# Side-chain replacements in a minibinder for the acetolactate synthase small subunit

The target was the acetolactate synthase small subunit from Pseudomonadota.

Target sequence: MDQKKYKSMKRIISILIENKPGALARVVGLFHQRGYNIETLNVGPVFDGSYSRMTVTTRGTESDVEQITKQINKIIDVIKVSDLTEGEHHEYEFILAKFKHTDKILKTLKALNGKIHEKNKEAMVMSAWGSSSEIELAIKTIGKTNLIELVRSGSLGLHEGIKVLKI

Starting binder sequence: GGGDDDEELAERRRFYEVTLNALEPQAAYVARKLREHPEDLTDNFREGYEFYLSLQDEYRALN

This is the structural model for those sequences.
């Protein structure tokens, strides 16, 4: 049984949860309990602060994602779940990178909306942002050993157009 | 080593790094409440915090 094609597929799941203690842990616990991977996870409050928006990226088959989303929906603190994968969504990630100054790294991050925040004899600190694939490619191009420190926000996702994830 | 084994270990480490980072603010909140006065900490609070601690232990064991 070969599932490589479906297992290599990146999935982006957006989850609206009540901003209550334990809600985030419950969702993470489901992924952990079922053995689903998480490549990025972002969470933050939405407008009125009563709710939080999670964006999770993972890899799995379409069947895996259907099961994940059904299981997430059963969690009492979860308001809504949507699979944003492919096509009709926006996805971006923000990073902060610390590195010894090299022109190649500087140019790579500048191409991704990069901004210099600190520069001294030992290191530079830059922010950058772009699509998930652009950020992944940049990190691979730079090489992990050429970074002193990397902080990633995790992907943020939003439906294209007027479709919204709300109550 | 095969690349698959290294990739699988990296995937496992990434899961813990990502999830522990996301859970840390809630865990810090619960830890503070337990110290100061856990007047109305529910089972959900305690279970979530215990889960966070278990993830920390699992992550440390990967060394």
């Amino acid at each position: 049984m070969d599932q490589k094609k479906y297992k290599s597929m990146k999935r982006i799941i957006s989850i609206l949860i009540e901003n209550k203690p334990g809600a985030l842990a419950r969702v993470v616990g489901l992924f952990h309990q079922r053995g689903y991977n998480i490549e990025t996870l972002n969470v933050g409050p939405v407008f009125d602060g009563s709710y939080s928006r999670m964006t999770v990226t993972t890899r799995g088959t379409e069947s895996d994602v259907e099961q994940i989303t059904k299981q997430i929906n059963k969690i009492i603190d979860v308001i809504k779940v949507s699979d944003l994968t492919e096509g009709e969504h926006h996805e971006y990630e923000f990073i902060l990178a610390k590195f010894k100054h090299t022109d190649k790294i500087l140019k790579t991050l500048k191409a991704l909306n990069g901004k210099i925040h600190e520069k001294n004899k030992e290191a530079m600190v830059m922010s950058a942002w772009g699509s998930s694939s652009e950020i992944e490619l940049a990190i691979k191009t730079i090489g992990k050993t050429n970074l002193i420190e990397l902080v990633r926000s995790g992907s943020l996702g939003l439906h294209e157009g007027i479709k919204v994830l709300k109550i | 080593g095969g690349g698959d084994d290294d990739e699988e270990l990296a995937e496992r480490r990434r899961f813990y790094e990502v999830t522990l980072n996301a859970l840390e603010p809630q865990a810090a909140y619960v830890a503070r409440k337990l110290r100061e006065h856990p007047e109305d900490l529910t089972d959900n609070f305690r279970e979530g915090y215990e889960f966070y601690l278990s993830l920390q232990d699992e992550y440390r064991a990967l060394n």

All structures and binding outcomes here were predicted by computation, and none was measured in an assay.

## V18A and Q26H

After V18A and Q26H, the predicted interface was far less stable than that of the starting design, which remained the reference, the best design so far. Binder Val18 had rested against target Thr40 and Leu41, and binder Gln26 against target Leu24. The mutant could not be placed reliably. Alanine may have left a gap, or histidine's ring may have fitted poorly.

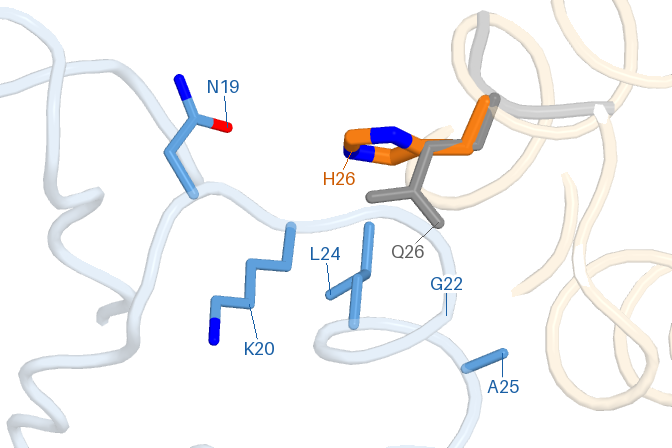
Q26H overlaid on the reference pose near target Gly22, Leu24 and Ala25, with the old side chain gray, the new one orange and target residues blue. The close-ups each come from a single predicted structure, whose polar contacts are dashed; only those that persist from model to model count as bonds in the text.

## F45D

With F45D, the complex was predicted to form far more readily, and this mutant became the reference. On the binder's second helix, Asp45 touched target Pro21 just as phenylalanine had, while binder Phe51 gained contact with target Ala25. These small shifts hardly explained the gain. An acid may have suited the neighborhood of target Lys20 and Arg26, although Asp45 formed no salt bridge.

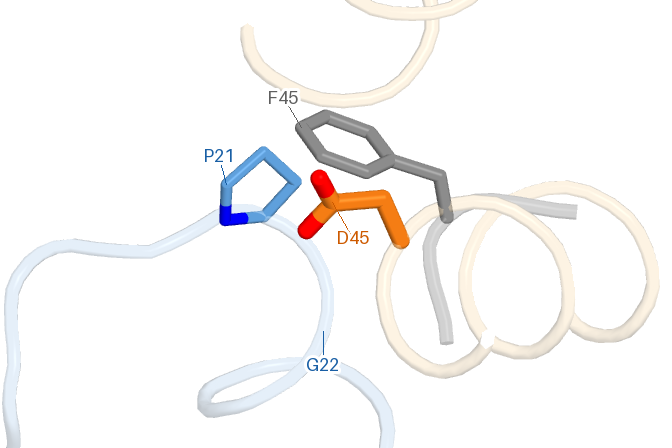
F45D beside target Pro21 and Gly22.

## L23M

L23M sent predicted binding sharply down against the reference and was dropped. In the starting design, Leu23 on the binder's first helix had covered target Leu24, Ala25 and Val28. The mutant had no dependable bound arrangement. Because methionine is also hydrophobic, the loss suggested that shape mattered, with a flexible, unbranched chain filling this patch poorly.

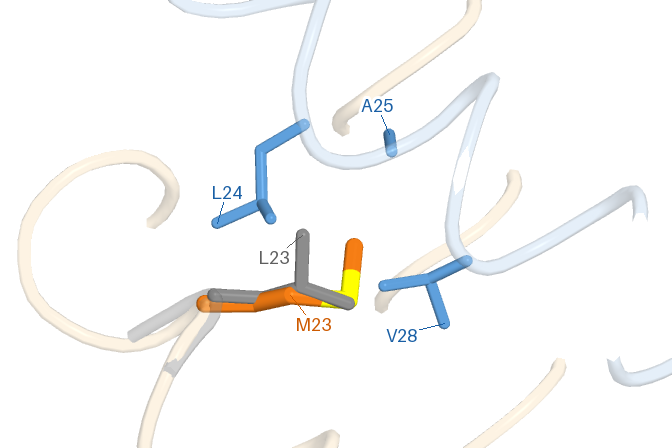
L23M beside target Leu24, Ala25 and Val28.

## F15L and V30L

Together, F15L and V30L greatly destabilized the modelled complex, so the reference stood. Binder Phe15 had nestled among target Phe31, His32, Asn37 and Ile38, while binder Val30 met target Pro21. The mutant's placement was uncertain. Losing the broad aromatic ring was a plausible cause, but so was crowding from the longer side chain at binder position 30.

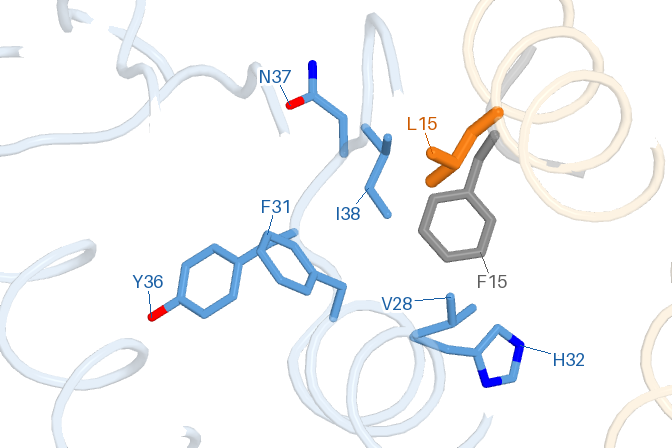
F15L overlaid on the reference pose near target Phe31, His32, Asn37 and Ile38.

## E11R and Q26V

The mutant carrying E11R and Q26V had higher predicted affinity and became the reference. Binder Glu11 had lacked a steady partner in the previous reference, and Arg11 only grazed target Asn37. Binder Val26 kept glutamine's contact with target Pro21 but not with Leu24. Binder Asn44 traded its hydrogen bond to target Arg26 for bonds to the target's Gly22 backbone and packing against Lys20, while binder Asp45 eased off target Pro21. Either a more favorable charge near target Glu39 or the compact valine could have helped.

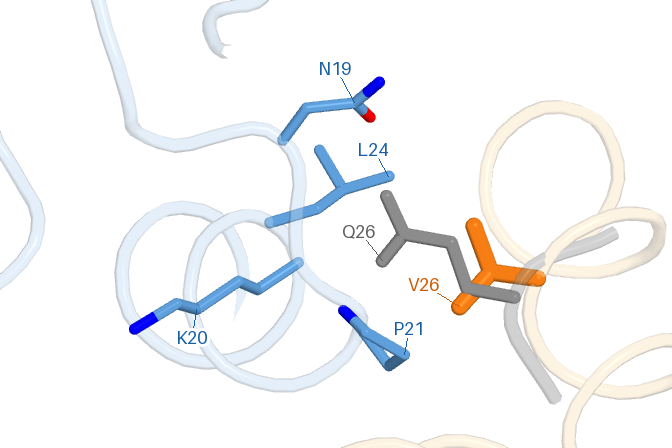
Q26V beside target Pro21 and Leu24.

## Y16V and D45R

When Y16V and D45R were applied, the hold on the target was expected to weaken greatly, and neither was kept. Binder Tyr16 had leaned on target His32, and binder Asp45 had brushed target Pro21. No trustworthy complex emerged. Arginine may have been repelled by target Lys20 and Arg26, though its effect could not be separated from losing the tyrosine.

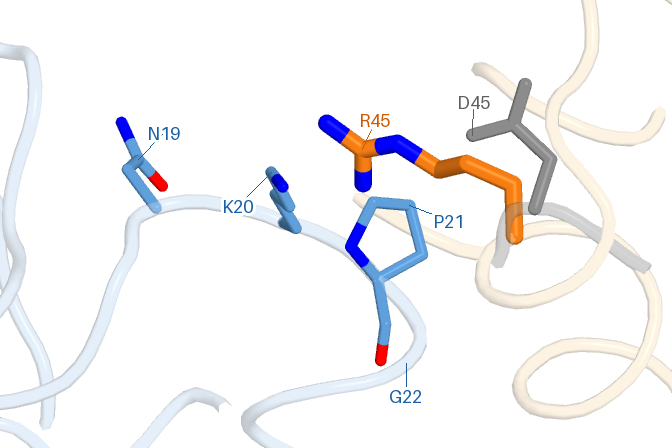
D45R overlaid on the reference pose near target Lys20, Pro21 and Gly22.

## G48Y

The modelled interface after G48Y was far less stable, leaving the reference in place. Gly48, on the binder's second helix, had made only glancing contact with target Pro21, Gly22 and Ala25, and the mutant found no convincing fit. Having no side chain, glycine probably allowed a close approach that tyrosine obstructed. Even a residue with little contact can matter by leaving room.

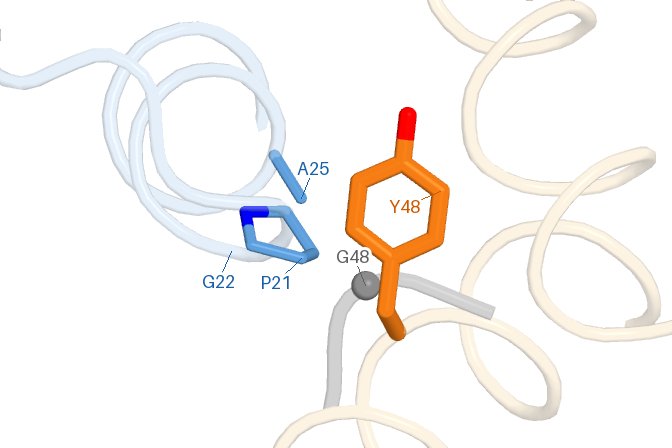
G48Y beside target Pro21, Gly22 and Ala25.

## Y16G and L23F

With Y16G and L23F, the complex was predicted to form about as readily, and the reference was retained. Binder Phe23 reached target Leu24, Ala25 and Val28, whereas the reference's leucine reached only Leu24, and binder Phe15 gained target Val28. However, binder Gly16 lost target His32, and binder Glu47 stopped packing against target Arg26. Gains and losses may have cancelled.

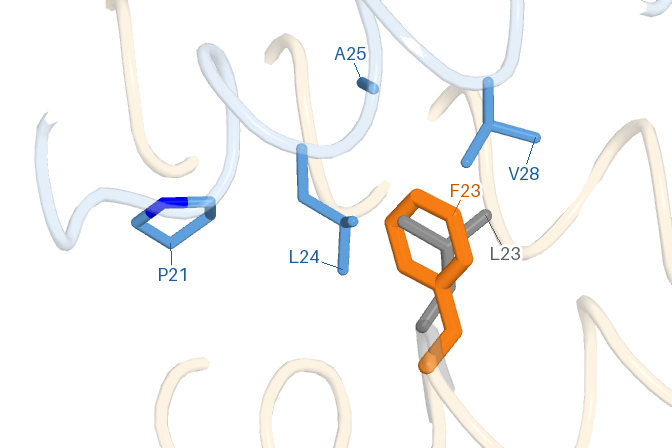
L23F beside target Leu24, Ala25 and Val28.

## V26M and E58H

V26M and E58H brought predicted binding down and were not carried forward. Binder Met26 touched target Pro21 as valine had, but binder His58 merely lay against target His32, where glutamate had made a hydrogen bond. Among other shifts, binder Tyr16 gained a hydrogen bond to that histidine, while binder Val30 left target Pro21. Losing the glutamate or accommodating the longer methionine could each have been costly.

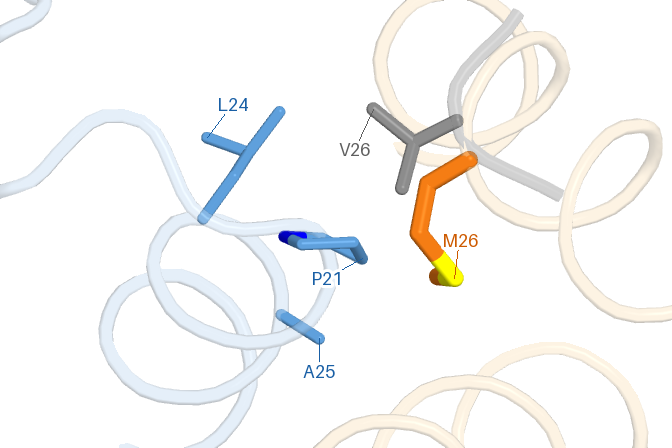
V26M beside target Pro21, Leu24 and Ala25.

## V26G and D45L

The combination of V26G and D45L strongly destabilized the predicted complex and was discarded. Binder Leu45 pressed against target Pro21 more fully than aspartate had, but binder Gly26 and Val30 both lost that proline, and binder Tyr16 lost target His32. Glycine may have loosened the first helix, while leucine removed a possibly useful charge. New hydrophobic contacts evidently did not compensate.

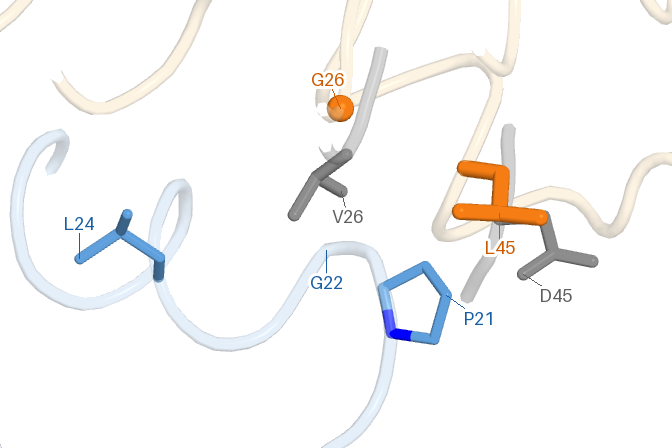
V26G and D45L beside target Pro21, Gly22 and Leu24.

## R14V

The R14V mutant had lower computed affinity than the reference and was set aside. Binder Arg14 had hydrogen-bonded to the backbone of target Glu39 and formed a salt bridge with target Glu136. Valine kept only the packing against Glu39. Arginine's polar interactions apparently outweighed any repulsion from nearby target Arg152.

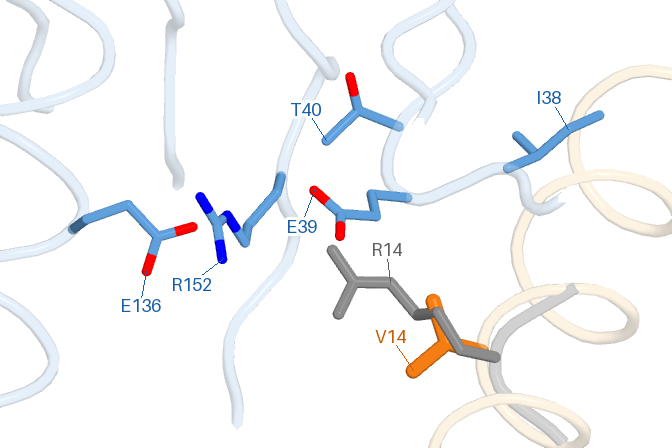
R14V beside target Glu39, Glu136 and Arg152.

## E17I and F51L

Once E17I and F51L were introduced, association was expected to weaken markedly, so the reference held. Binder Glu17 had formed a salt bridge with target Lys144, whereas isoleucine found no lasting partner. Binder Leu51 still met target Ala25, Val28 and Gly29, but binder Tyr16, Val30 and Asn44 lost packing contacts. Both the missing charge pair and the smaller side chain at binder position 51 may have contributed.

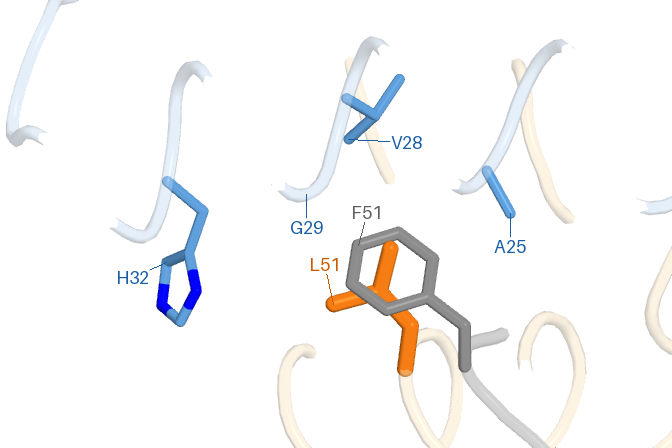
F51L beside target Ala25, Val28, Gly29 and His32.

## R14D and F51V

After R14D and F51V, the computed interface was much less stable, and the reference stayed. No reliable arrangement was available to inspect. Aspartate would have faced target Glu39 and Glu136, the former partners of binder Arg14, with a like charge. Valine would probably have covered less of target Ala25, Val28 and Gly29 than binder Phe51 had.

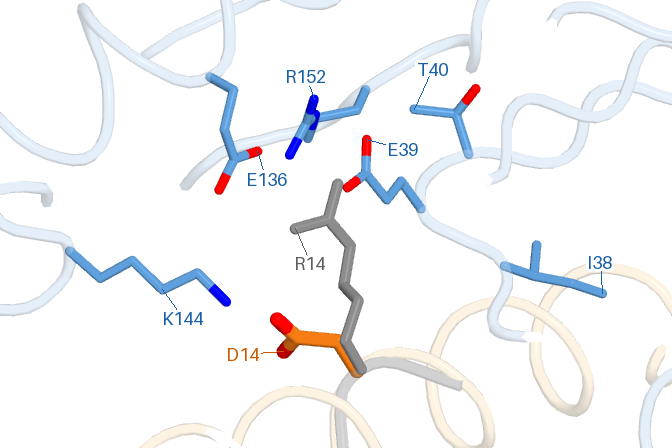
R14D overlaid on the reference pose near target Glu39, Glu136 and Arg152.

## N44Y and L55S

With N44Y and L55S, the complex was predicted to form far less readily, and both were dropped. Binder Asn44 had hydrogen-bonded to the backbone of target Gly22, while binder Leu55 sat against target His32. The mutant's position was unresolved. Tyrosine may have crowded the target's loop, and serine may have been too small and polar to stand in for leucine.

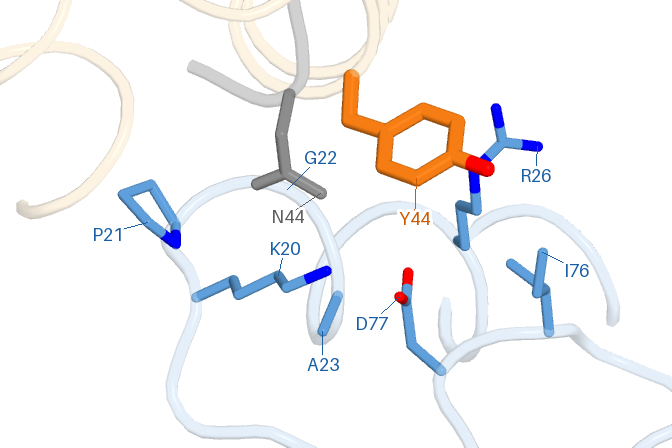
N44Y beside target Lys20, Gly22 and Arg26.

## F51L

F51L alone moved predicted binding down, leaving the reference unchanged. Binder Leu51 retained target Ala25, Val28 and Gly29 as neighbors, yet binder Tyr16 lost target His32, and binder Val26 and Val30 lost target Pro21. The ring may therefore have helped seat the whole binder. The decline was milder than with E17I included, suggesting that binder Glu17 also mattered.

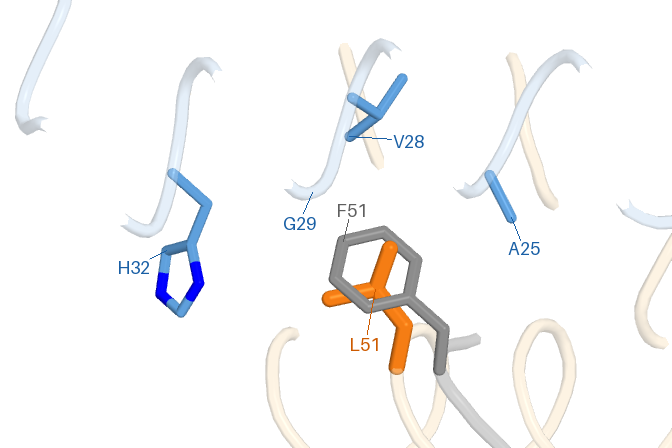
F51L facing target Ala25, Val28 and Gly29.

## L23W and D45M

L23W with D45M severely destabilized the modelled complex and was not adopted. Binder Leu23 had contacted target Leu24, and binder Asp45 had skimmed target Pro21, but the mutant had no well-defined binding position. Tryptophan may have exceeded the space that accommodated phenylalanine, and methionine removed the negative charge. Neither could be blamed alone.

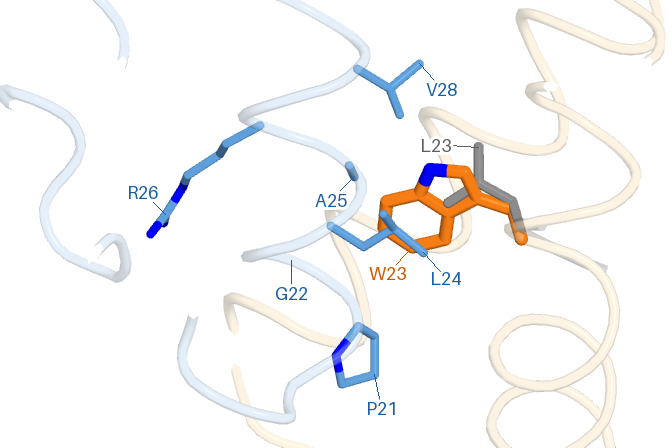
L23W overlaid on the reference pose near target Leu24, Ala25 and Val28.

## R14G and T19I

The mutant with R14G and T19I had far lower predicted affinity, so the reference remained. Its contacts could not be read reliably. Glycine removed the binder side chain that had engaged target Glu39 and Glu136, and may have made the helix floppier. Isoleucine added bulk where binder Thr19 had met target Val28, possibly crowding it.

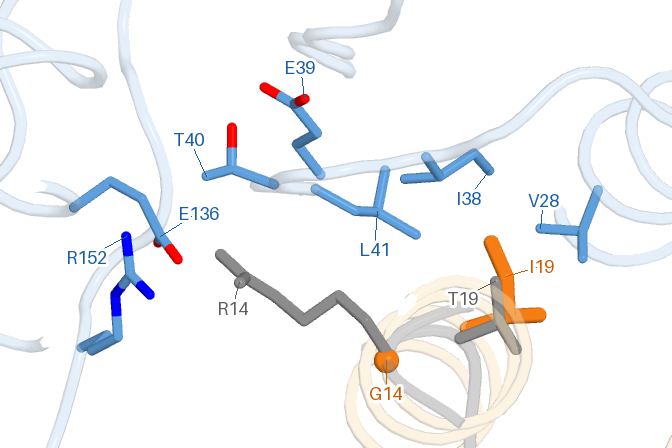
R14G and T19I overlaid on the reference pose near target Val28, Glu39 and Glu136.

## N44D and E47I

When N44D and E47I were applied, binding was expected to strengthen, and this mutant became the reference. Binder Asp44 preserved asparagine's packing against target Lys20 and its hydrogen bonds to the target's Gly22 backbone. It also took over the salt bridge to target Arg26 from binder Glu47, whose isoleucine successor only lightly touched target Gly22 and Arg26. Binder Leu23 gained target Val28. Uniting hydrogen bonds and charge pairing in one short residue may have helped, though neither replacement was tested alone.

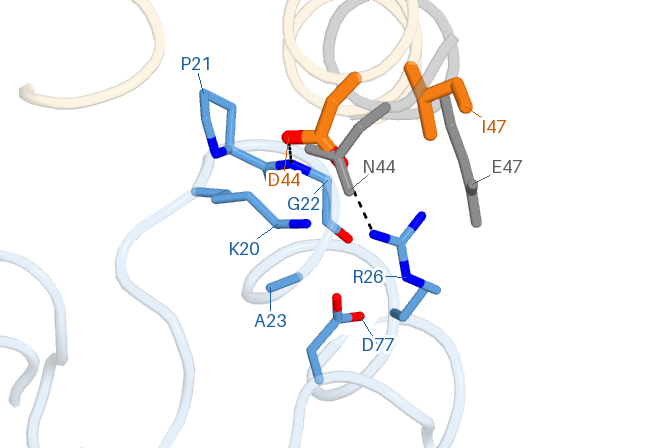
N44D and E47I beside target Lys20, Gly22 and Arg26.

## E11R, Q26V, N44D, F45D and E47I together

The best design overall carried these five replacements. It had a confidently modelled interface and was predicted to bind far better than the starting design.

Final binder sequence: GGGDDDEELARRRRFYEVTLNALEPVAAYVARKLREHPEDLTDDDRIGYEFYLSLQDEYRALN

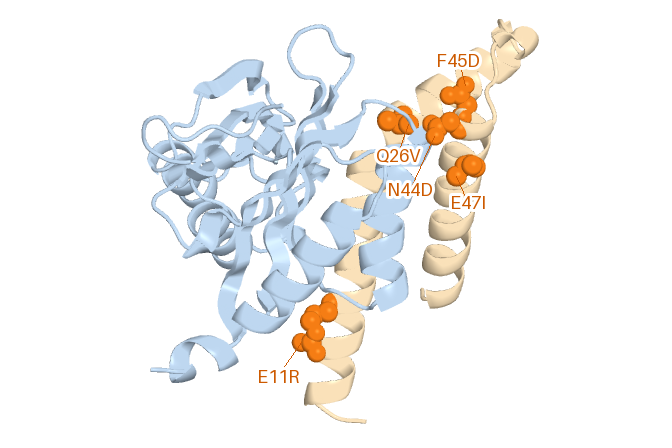
The whole final complex, with the target pale blue, the binder pale orange and side chains that differ from the start as orange spheres.

## What the predictions favored

The predictions favored a closely fitted, largely hydrophobic center. Binder Phe15 lay against target Phe31, His32 and Ile38, binder Val18 and Ala22 met target Thr40 and Leu41, and binder Thr19, Leu23 and Phe51 gathered around target Val28. On the binder, position 51 preferred phenylalanine to leucine, and position 23 accepted leucine or, alongside Y16G, phenylalanine. Binder Val26 and Val30 covered target Pro21, with binder Gly48 apparently leaving room for a close approach.

Around that center, the favored side chains complemented the target's polar groups: binder Arg14 for target Glu39 and Glu136, and aspartates at binder positions 44 and 45 near the target's Lys20 to Arg26 stretch. Support for binder Glu58, which hydrogen-bonded to target His32, and for binder Glu17 was less direct, as it was for every position changed only in pairs.

The clearest things to avoid on the binder were bulk at position 48, methionine at 23, phenylalanine in place of aspartate at 45, and loss of Arg14 or the Phe51 ring.